# Reshaping a minibinder against a Cellulomonas DUF4262 protein

Target, a DUF4262 domain-containing protein from Cellulomonas (possibly just one domain of it): MRTHEDHALRGEIELYGWALQYVVGARLATSFGYTAGLHLRDLPELVDAGLPPEQAWLVLDDVAGRATAGLALDDGAVVGDLPLGLHARLVAVEDTTELHRARALTGSPDRLRALHLDLSVA

Starting minibinder, 70 residues: MNNMTDEEVKEVLIEELKIAYDMFVSGQITKKQYKRLLFVLAKVYLPRIKDKKLRKKMAKLVAEFYNIKQ

Folding the sequences together gives this model.
Amino acid sequence: MRTHEDHALRGEIELYGWALQYVVGARLATSFGYTAGLHLRDLPELVDAGLPPEQAWLVLDDVAGRATAGLALDDGAVVGDLPLGLHARLVAVEDTTELHRARALTGSPDRLRALHLDLSVA
Amino acid sequence: MNNMTDEEVKEVLIEELKIAYDMFVSGQITKKQYKRLLFVLAKVYLPRIKDKKLRKKMAKLVAEFYNIKQ
Repeated sequence: MRTHEDHALRGEIELYGWALQYVVGARLATSFGYTAGLHLRDLPELVDAGLPPEQAWLVLDDVAGRATAGLALDDGAVVGDLPLGLHARLVAVEDTTELHRARALTGSPDRLRALHLDLSVA
Repeated sequence: MNNMTDEEVKEVLIEELKIAYDMFVSGQITKKQYKRLLFVLAKVYLPRIKDKKLRKKMAKLVAEFYNIKQ
């Protein structure tokens, strides 16, 4: 139920500081994870694609934790020493319409900022 | 919305539960991280199972993974 999912989302944000979400695409390459709730900390939401759920979330959670601890999340920045032997280049997301749960948390969804993690093996 | 059947959702959820458990017992993630991953897997996949009987069966399976005493 949408109401049950909304309650779980708010509870996760309250407990962990942000929620982790995953959108299942037709293929792994079009599947992606994203955060919901970093906006409440004046941080961009984070997105990664092409990973199965557990891997996508592990990477997102690592970067989100660093960001809340003070890592600057700038478009074009490189974040190293990620889980799975990865590094990421941060790329501004132009269209956040698919980040449904993150957009639902804000009264100004068109102002929602997001960064895609362009992942590579380190 | 994707067009996964209940059987496809069940198969993916089972595989993801096994992966999460293996990551935990191999030390790749902590117990706290393991429990969070199980919570998120349930949040993502259980609502996609249309058949109520199957959904309840799968929720019970997730609970078994959650209550592993190790």

The target site included helical residues such as E12, Y16, P53, E54, W57, L58 and D61, a strand bearing L20 and Y22, and a loop from V24 to L28. The binder approached it with two helices. Helix 1 lay against target P53 and E54, while helix 2 placed hydrophobic side chains on W57 and basic ones near E12 and D61.

Every structure and outcome here was predicted by computer, and none was tested experimentally. Each design was built on the best design so far and compared with it.

## Helix 2 and target W57

The first mutation, V40->F, was expected to help. The valine in binder helix 2 had touched only target W57, whereas the phenylalanine also reached L20, Q21, Y22 and P53. Binder R36 gained W57 but lost L20 and its salt bridge to E12. The ring's wider packing probably outweighed those losses, and this became the best design so far.

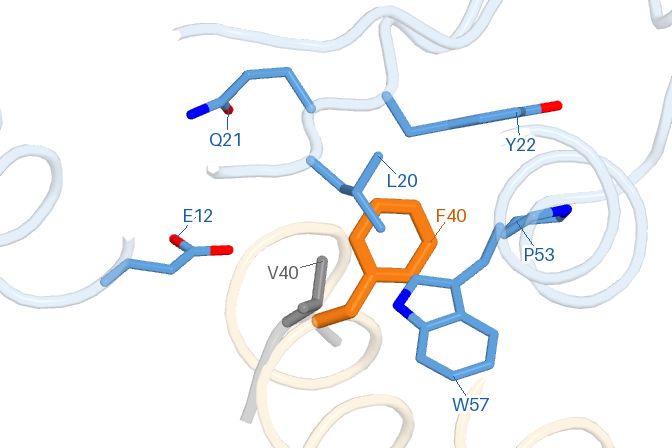
V40->F near target L20, Y22, P53 and W57, with the old side chain gray, the new one orange and target residues blue. Only one of the repeated predictions is pictured each time, with dashes for its possible hydrogen bonds; the text goes by what most predictions agree on, which may be fewer bonds.

Combining I29->L with F40->R was expected to hurt badly. The complex could no longer be placed reliably. Binder I29, in a loop, had only grazed target L58, so the likelier cause was putting a charge on the largely nonpolar patch under F40, though the mutations were not separated.

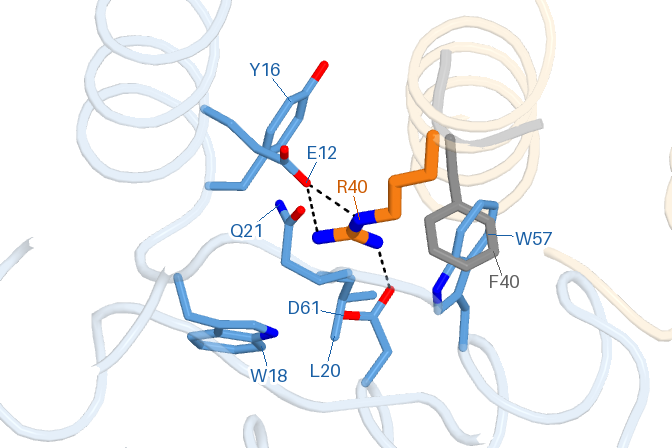
F40->R with target E12, L20, Q21 and W57.

For Q33->W, F40->I and K43->Q together, the expectation was a large setback. No dependable binding arrangement emerged. The mutations enlarged a side chain resting on target W57, removed the ring at 40 and neutralized a lysine that had paired with target E12 and hydrogen-bonded to the L20 backbone. Any of these could have mattered.

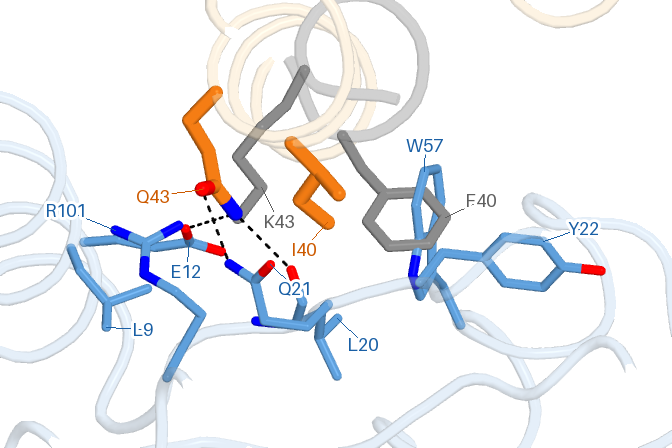
F40->I and K43->Q among target E12, L20, Y22 and W57.

L37->F on its own was expected to hurt. The leucine in helix 2 had packed against target E54 and W57, and the phenylalanine kept both and added P53. The contacts did not explain the decline, a reminder that touching more residues need not mean fitting better.

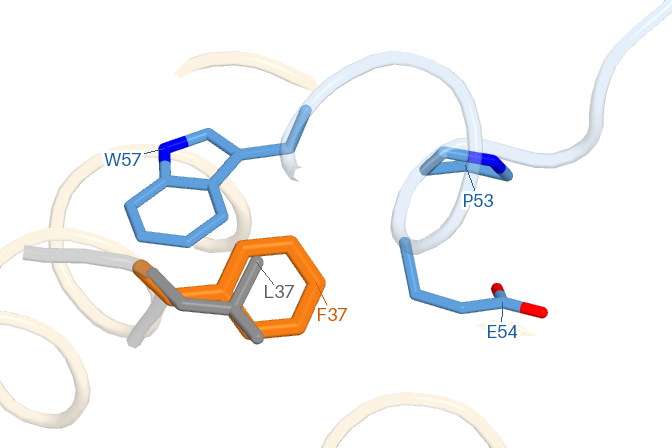
L37->F beside target P53, E54 and W57.

At the same position, L37->D was expected to hurt severely. The binder's placement became uncertain. Aspartate plausibly gave up the nonpolar packing on target W57 while bringing a negative charge close to E54.

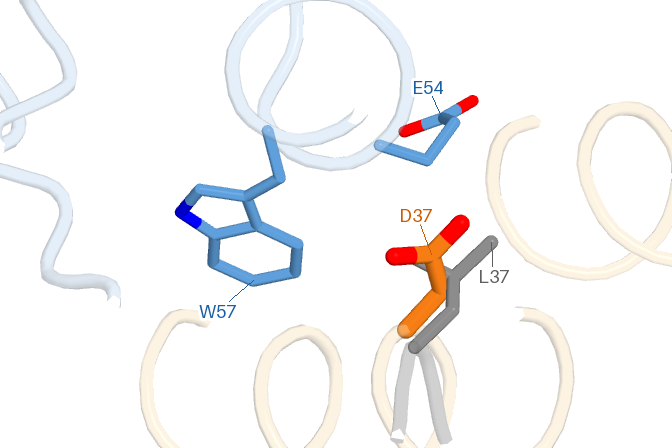
L37->D beside target E54 and W57.

## Target E54 and the wider interface

The pair E16->D and K31->E was expected to hurt. Binder residue 16, in helix 1, remained an acid near target E54, and residue 31 had no lasting target contact in either form. Binder L41 gained E54 and V44 gained P53, so no lost contact accounted for the result.

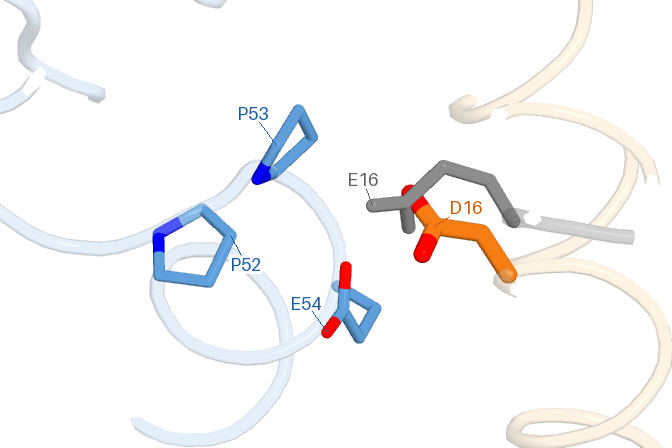
E16->D near target P52, P53 and E54.

A design carrying M23->L, L37->F and F39->R was also expected to hurt. Binder M23 in helix 1 had rested on target E54 and L58, but the shorter leucine merely brushed L58. F37 again added P53, R39 traded packing on E12 for a hydrogen bond to target Y16, and binder R36 recovered its E12 salt bridge. These gains may have been too small to offset the lost methionine packing and a mutation at 37 that had already fared poorly alone.

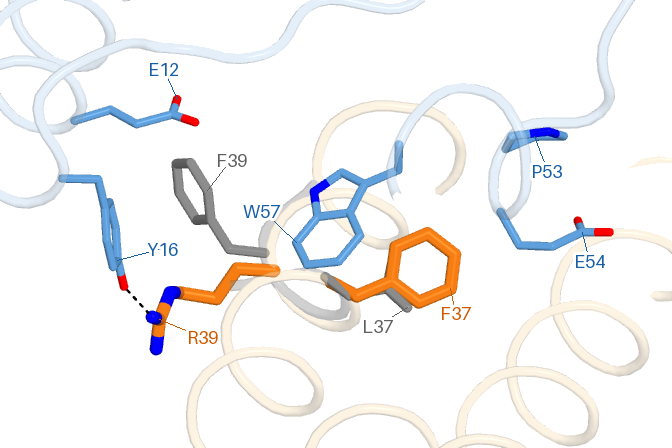
L37->F and F39->R with target E12, Y16, P53, E54 and W57.

Together, N2->F, E16->Y and R36->Y were expected to hurt greatly. No trustworthy complex was predicted. Binder N2 had only skimmed the target loop, and E16 had sat near a like charge. R36 had packed on target Y16 and W57 and formed a salt bridge with D61, which tyrosine cannot do, making it a reasonable but unproven suspect.

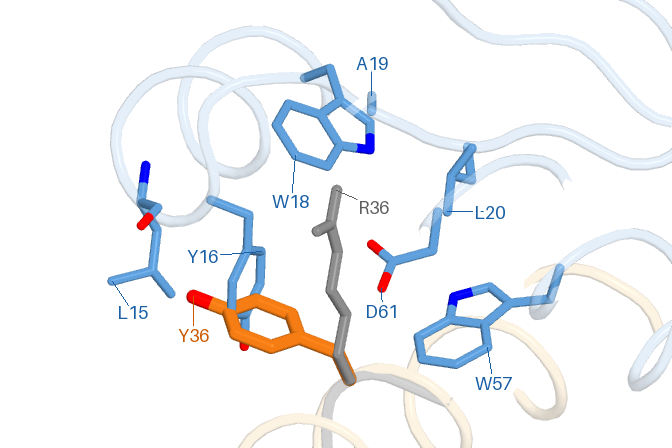
R36->Y, laid onto the earlier design's pose, with target Y16, W18, W57 and D61.

Heavy damage was expected from N2->K, Q28->E and F40->V. The binder again lacked a well-defined position. Returning to valine presumably surrendered the ring's broad packing, yet the starting design had docked with that valine. The new charges in the binder's loops may therefore have contributed, although N2 had made little contact and Q28 none that persisted.

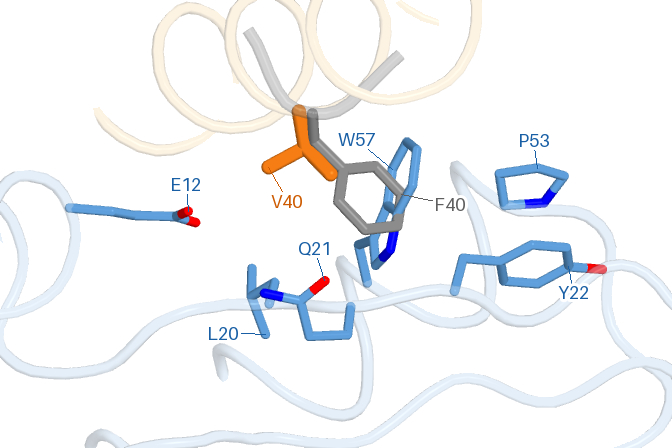
F40->V facing target L20, Q21, Y22, P53 and W57.

E16->Y with F39->L was expected to make little difference. The tyrosine removed the like charge near target E54 and packed on P52, P53 and E54, while binder L41 gained P53 and Y45 gained V24. The leucine at 39 lost E12 and only grazed target Y16. Gains and losses may have cancelled, and the V40->F design remained the best so far.

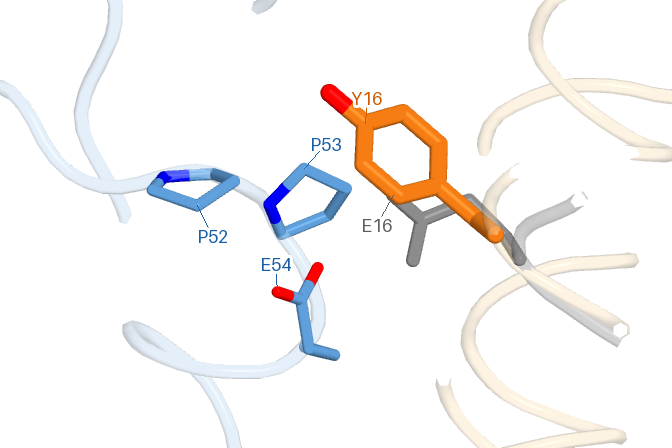
E16->Y against target P52, P53 and E54.

Taken alone, E16->D was expected to hurt. The shorter acid still lay near target E54. Binder L41 and V44 again picked up E54 and P53, while F39 lost E12. These small shifts offered no clear cause, but the result showed that the aspartate could lower the prediction without K31->E.

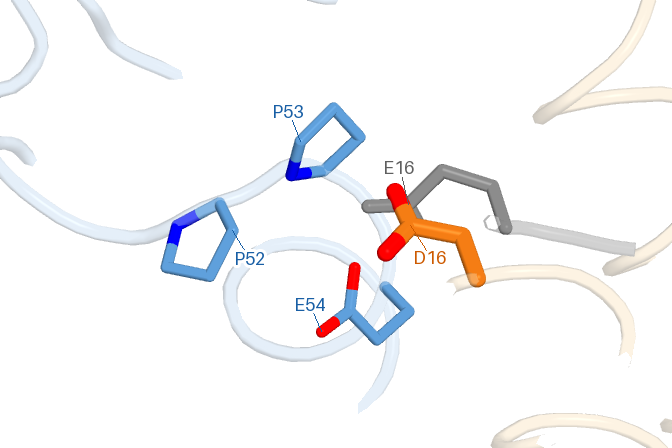
E16->D with target P52, P53 and E54.

## Along helix 2, between target Y16 and W57

K32->Q was expected to help. Neither side chain held a consistent target contact, so the interface did not explain the gain. Removing a charge from the lysine-rich start of helix 2 might have eased repulsion within the binder. The mutation joined F40 in the new best design so far.

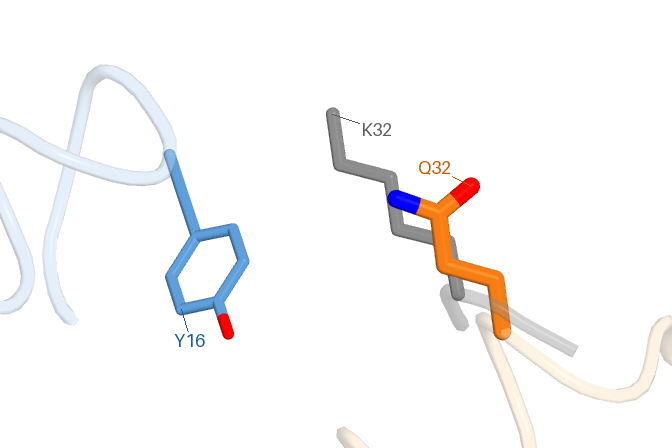
K32->Q near target Y16.

On this background, L37->F was expected to hurt, this time by a wide margin. As before, the ring retained target E54 and W57 and added P53, leaving the penalty without a visible cause.

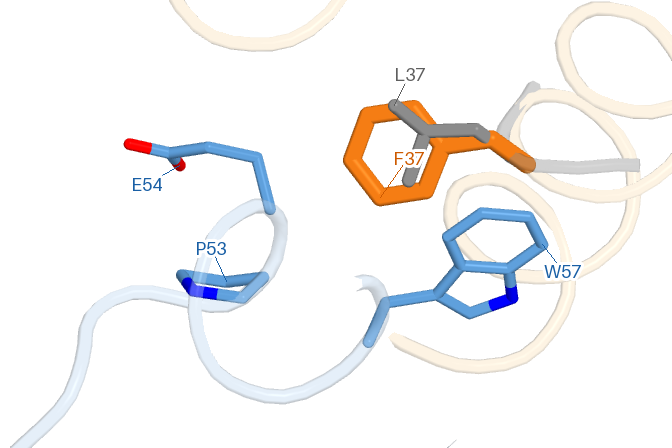
L37->F with target P53, E54 and W57.

The combination of E16->D, L37->F and F39->I was expected to help. Binder D16 packed on target E54 instead of P53, despite their like charges. F37 stayed on E54 and W57 without reaching P53, and I39 added target Y16 to its E12 contact. Elsewhere, binder M1 met V24, Q32 met Y16 and Q33 hydrogen-bonded to D61, while M23 lost E54 and R36 lost W57.

Two of these mutations had been unfavorable alone, which suggested that their effects depended on their neighbors. F39->I was never tried by itself, so it could not take the credit. All three were carried forward.

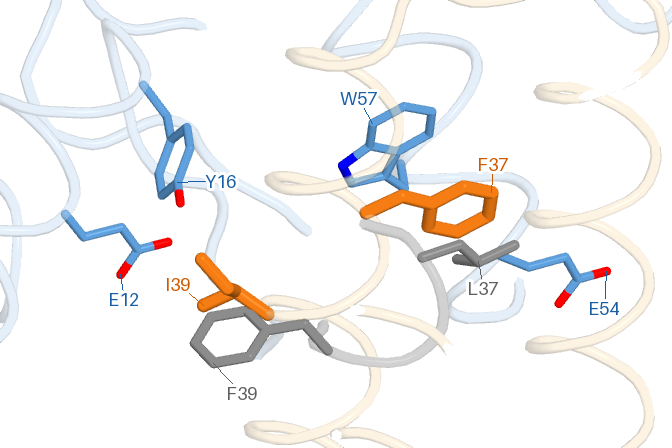
L37->F and F39->I with target E12, Y16, E54 and W57.

Introducing Q32->V, Q33->H and R48->Q was expected to hurt sharply. The prediction gave no reliable docked structure. All three original residues had touched the target: Q32 at Y16, Q33 at W57 and D61, and R48 at V24. Disturbing both ends of helix 2 at once may have been too much.

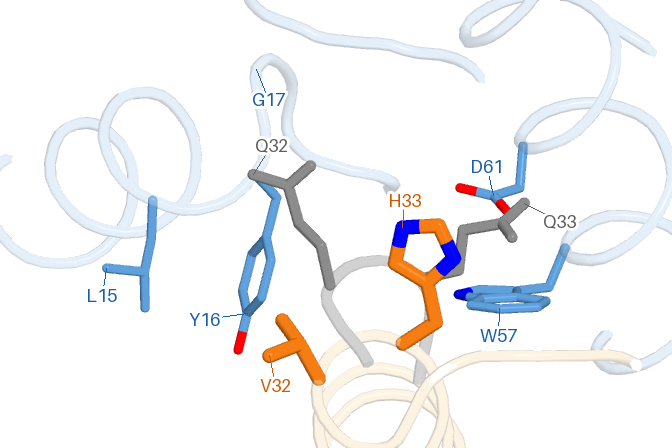
Q33->H and Q32->V near target Y16, W57 and D61.

L38->V paired with F40->G was expected to help. Binder residue 38 had no persistent target contact before or after, and glycine gave up the ring's packing, keeping only a slight touch on W57. The binder shifted, and its M1 gained packing on target A26 and R27 and a backbone hydrogen bond with A26. Binder N2 and R36 lost hydrogen bonds to the G25 and Y16 backbones, and K35 left Y16.

With a ring now at 37, removing bulk at 40 may have let the helix settle differently, although the two mutations were not tested apart. Both were kept.

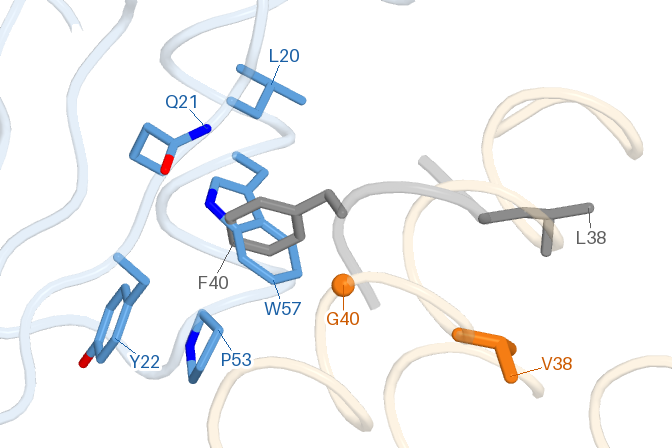
F40->G and L38->V, shown with target L20, Y22, P53 and W57.

## The whole interface

That design was the best overall, with a confidently modelled interface and a far better prediction than the start. It carried E16->D, K32->Q, L37->F, L38->V, F39->I and V40->G.

Final sequence: MNNMTDEEVKEVLIEDLKIAYDMFVSGQITKQQYKRFVIGLAKVYLPRIKDKKLRKKMAKLVAEFYNIKQ

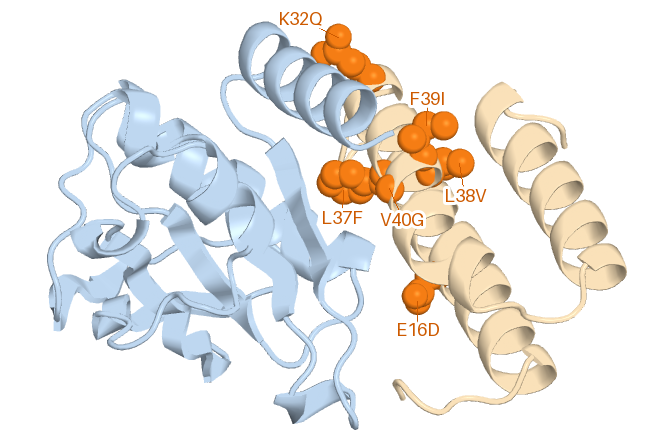
The final complex, with the target pale blue, the binder pale orange and side chains that differ from the start as orange spheres.

The predictions favored nonpolar cover over target W57 and its neighbors, supplied in the end by binder F37, L41, V44 and Y45. Beside that patch, they favored a long, basic side chain at 36, where arginine bridged target E12 and D61, and a hydrogen-bonding one at 33, where glutamine reached D61. Binder Q32 rested on target Y16, and I19, A20 and M23 packed around E54. Binder M1 and N2 held the target loop by packing and backbone hydrogen bonds, with R48 on V24.

The preferred sizes depended on context. Phenylalanine at 40 improved on valine when 37 was leucine, while glycine succeeded alongside F37 and V38. Likewise, F37 and D16 were favored only when introduced together with I39. The predictions argued against an acid at 37 and, less certainly because other mutations came along, against arginine at 40 or replacing M23, Q33 or R36.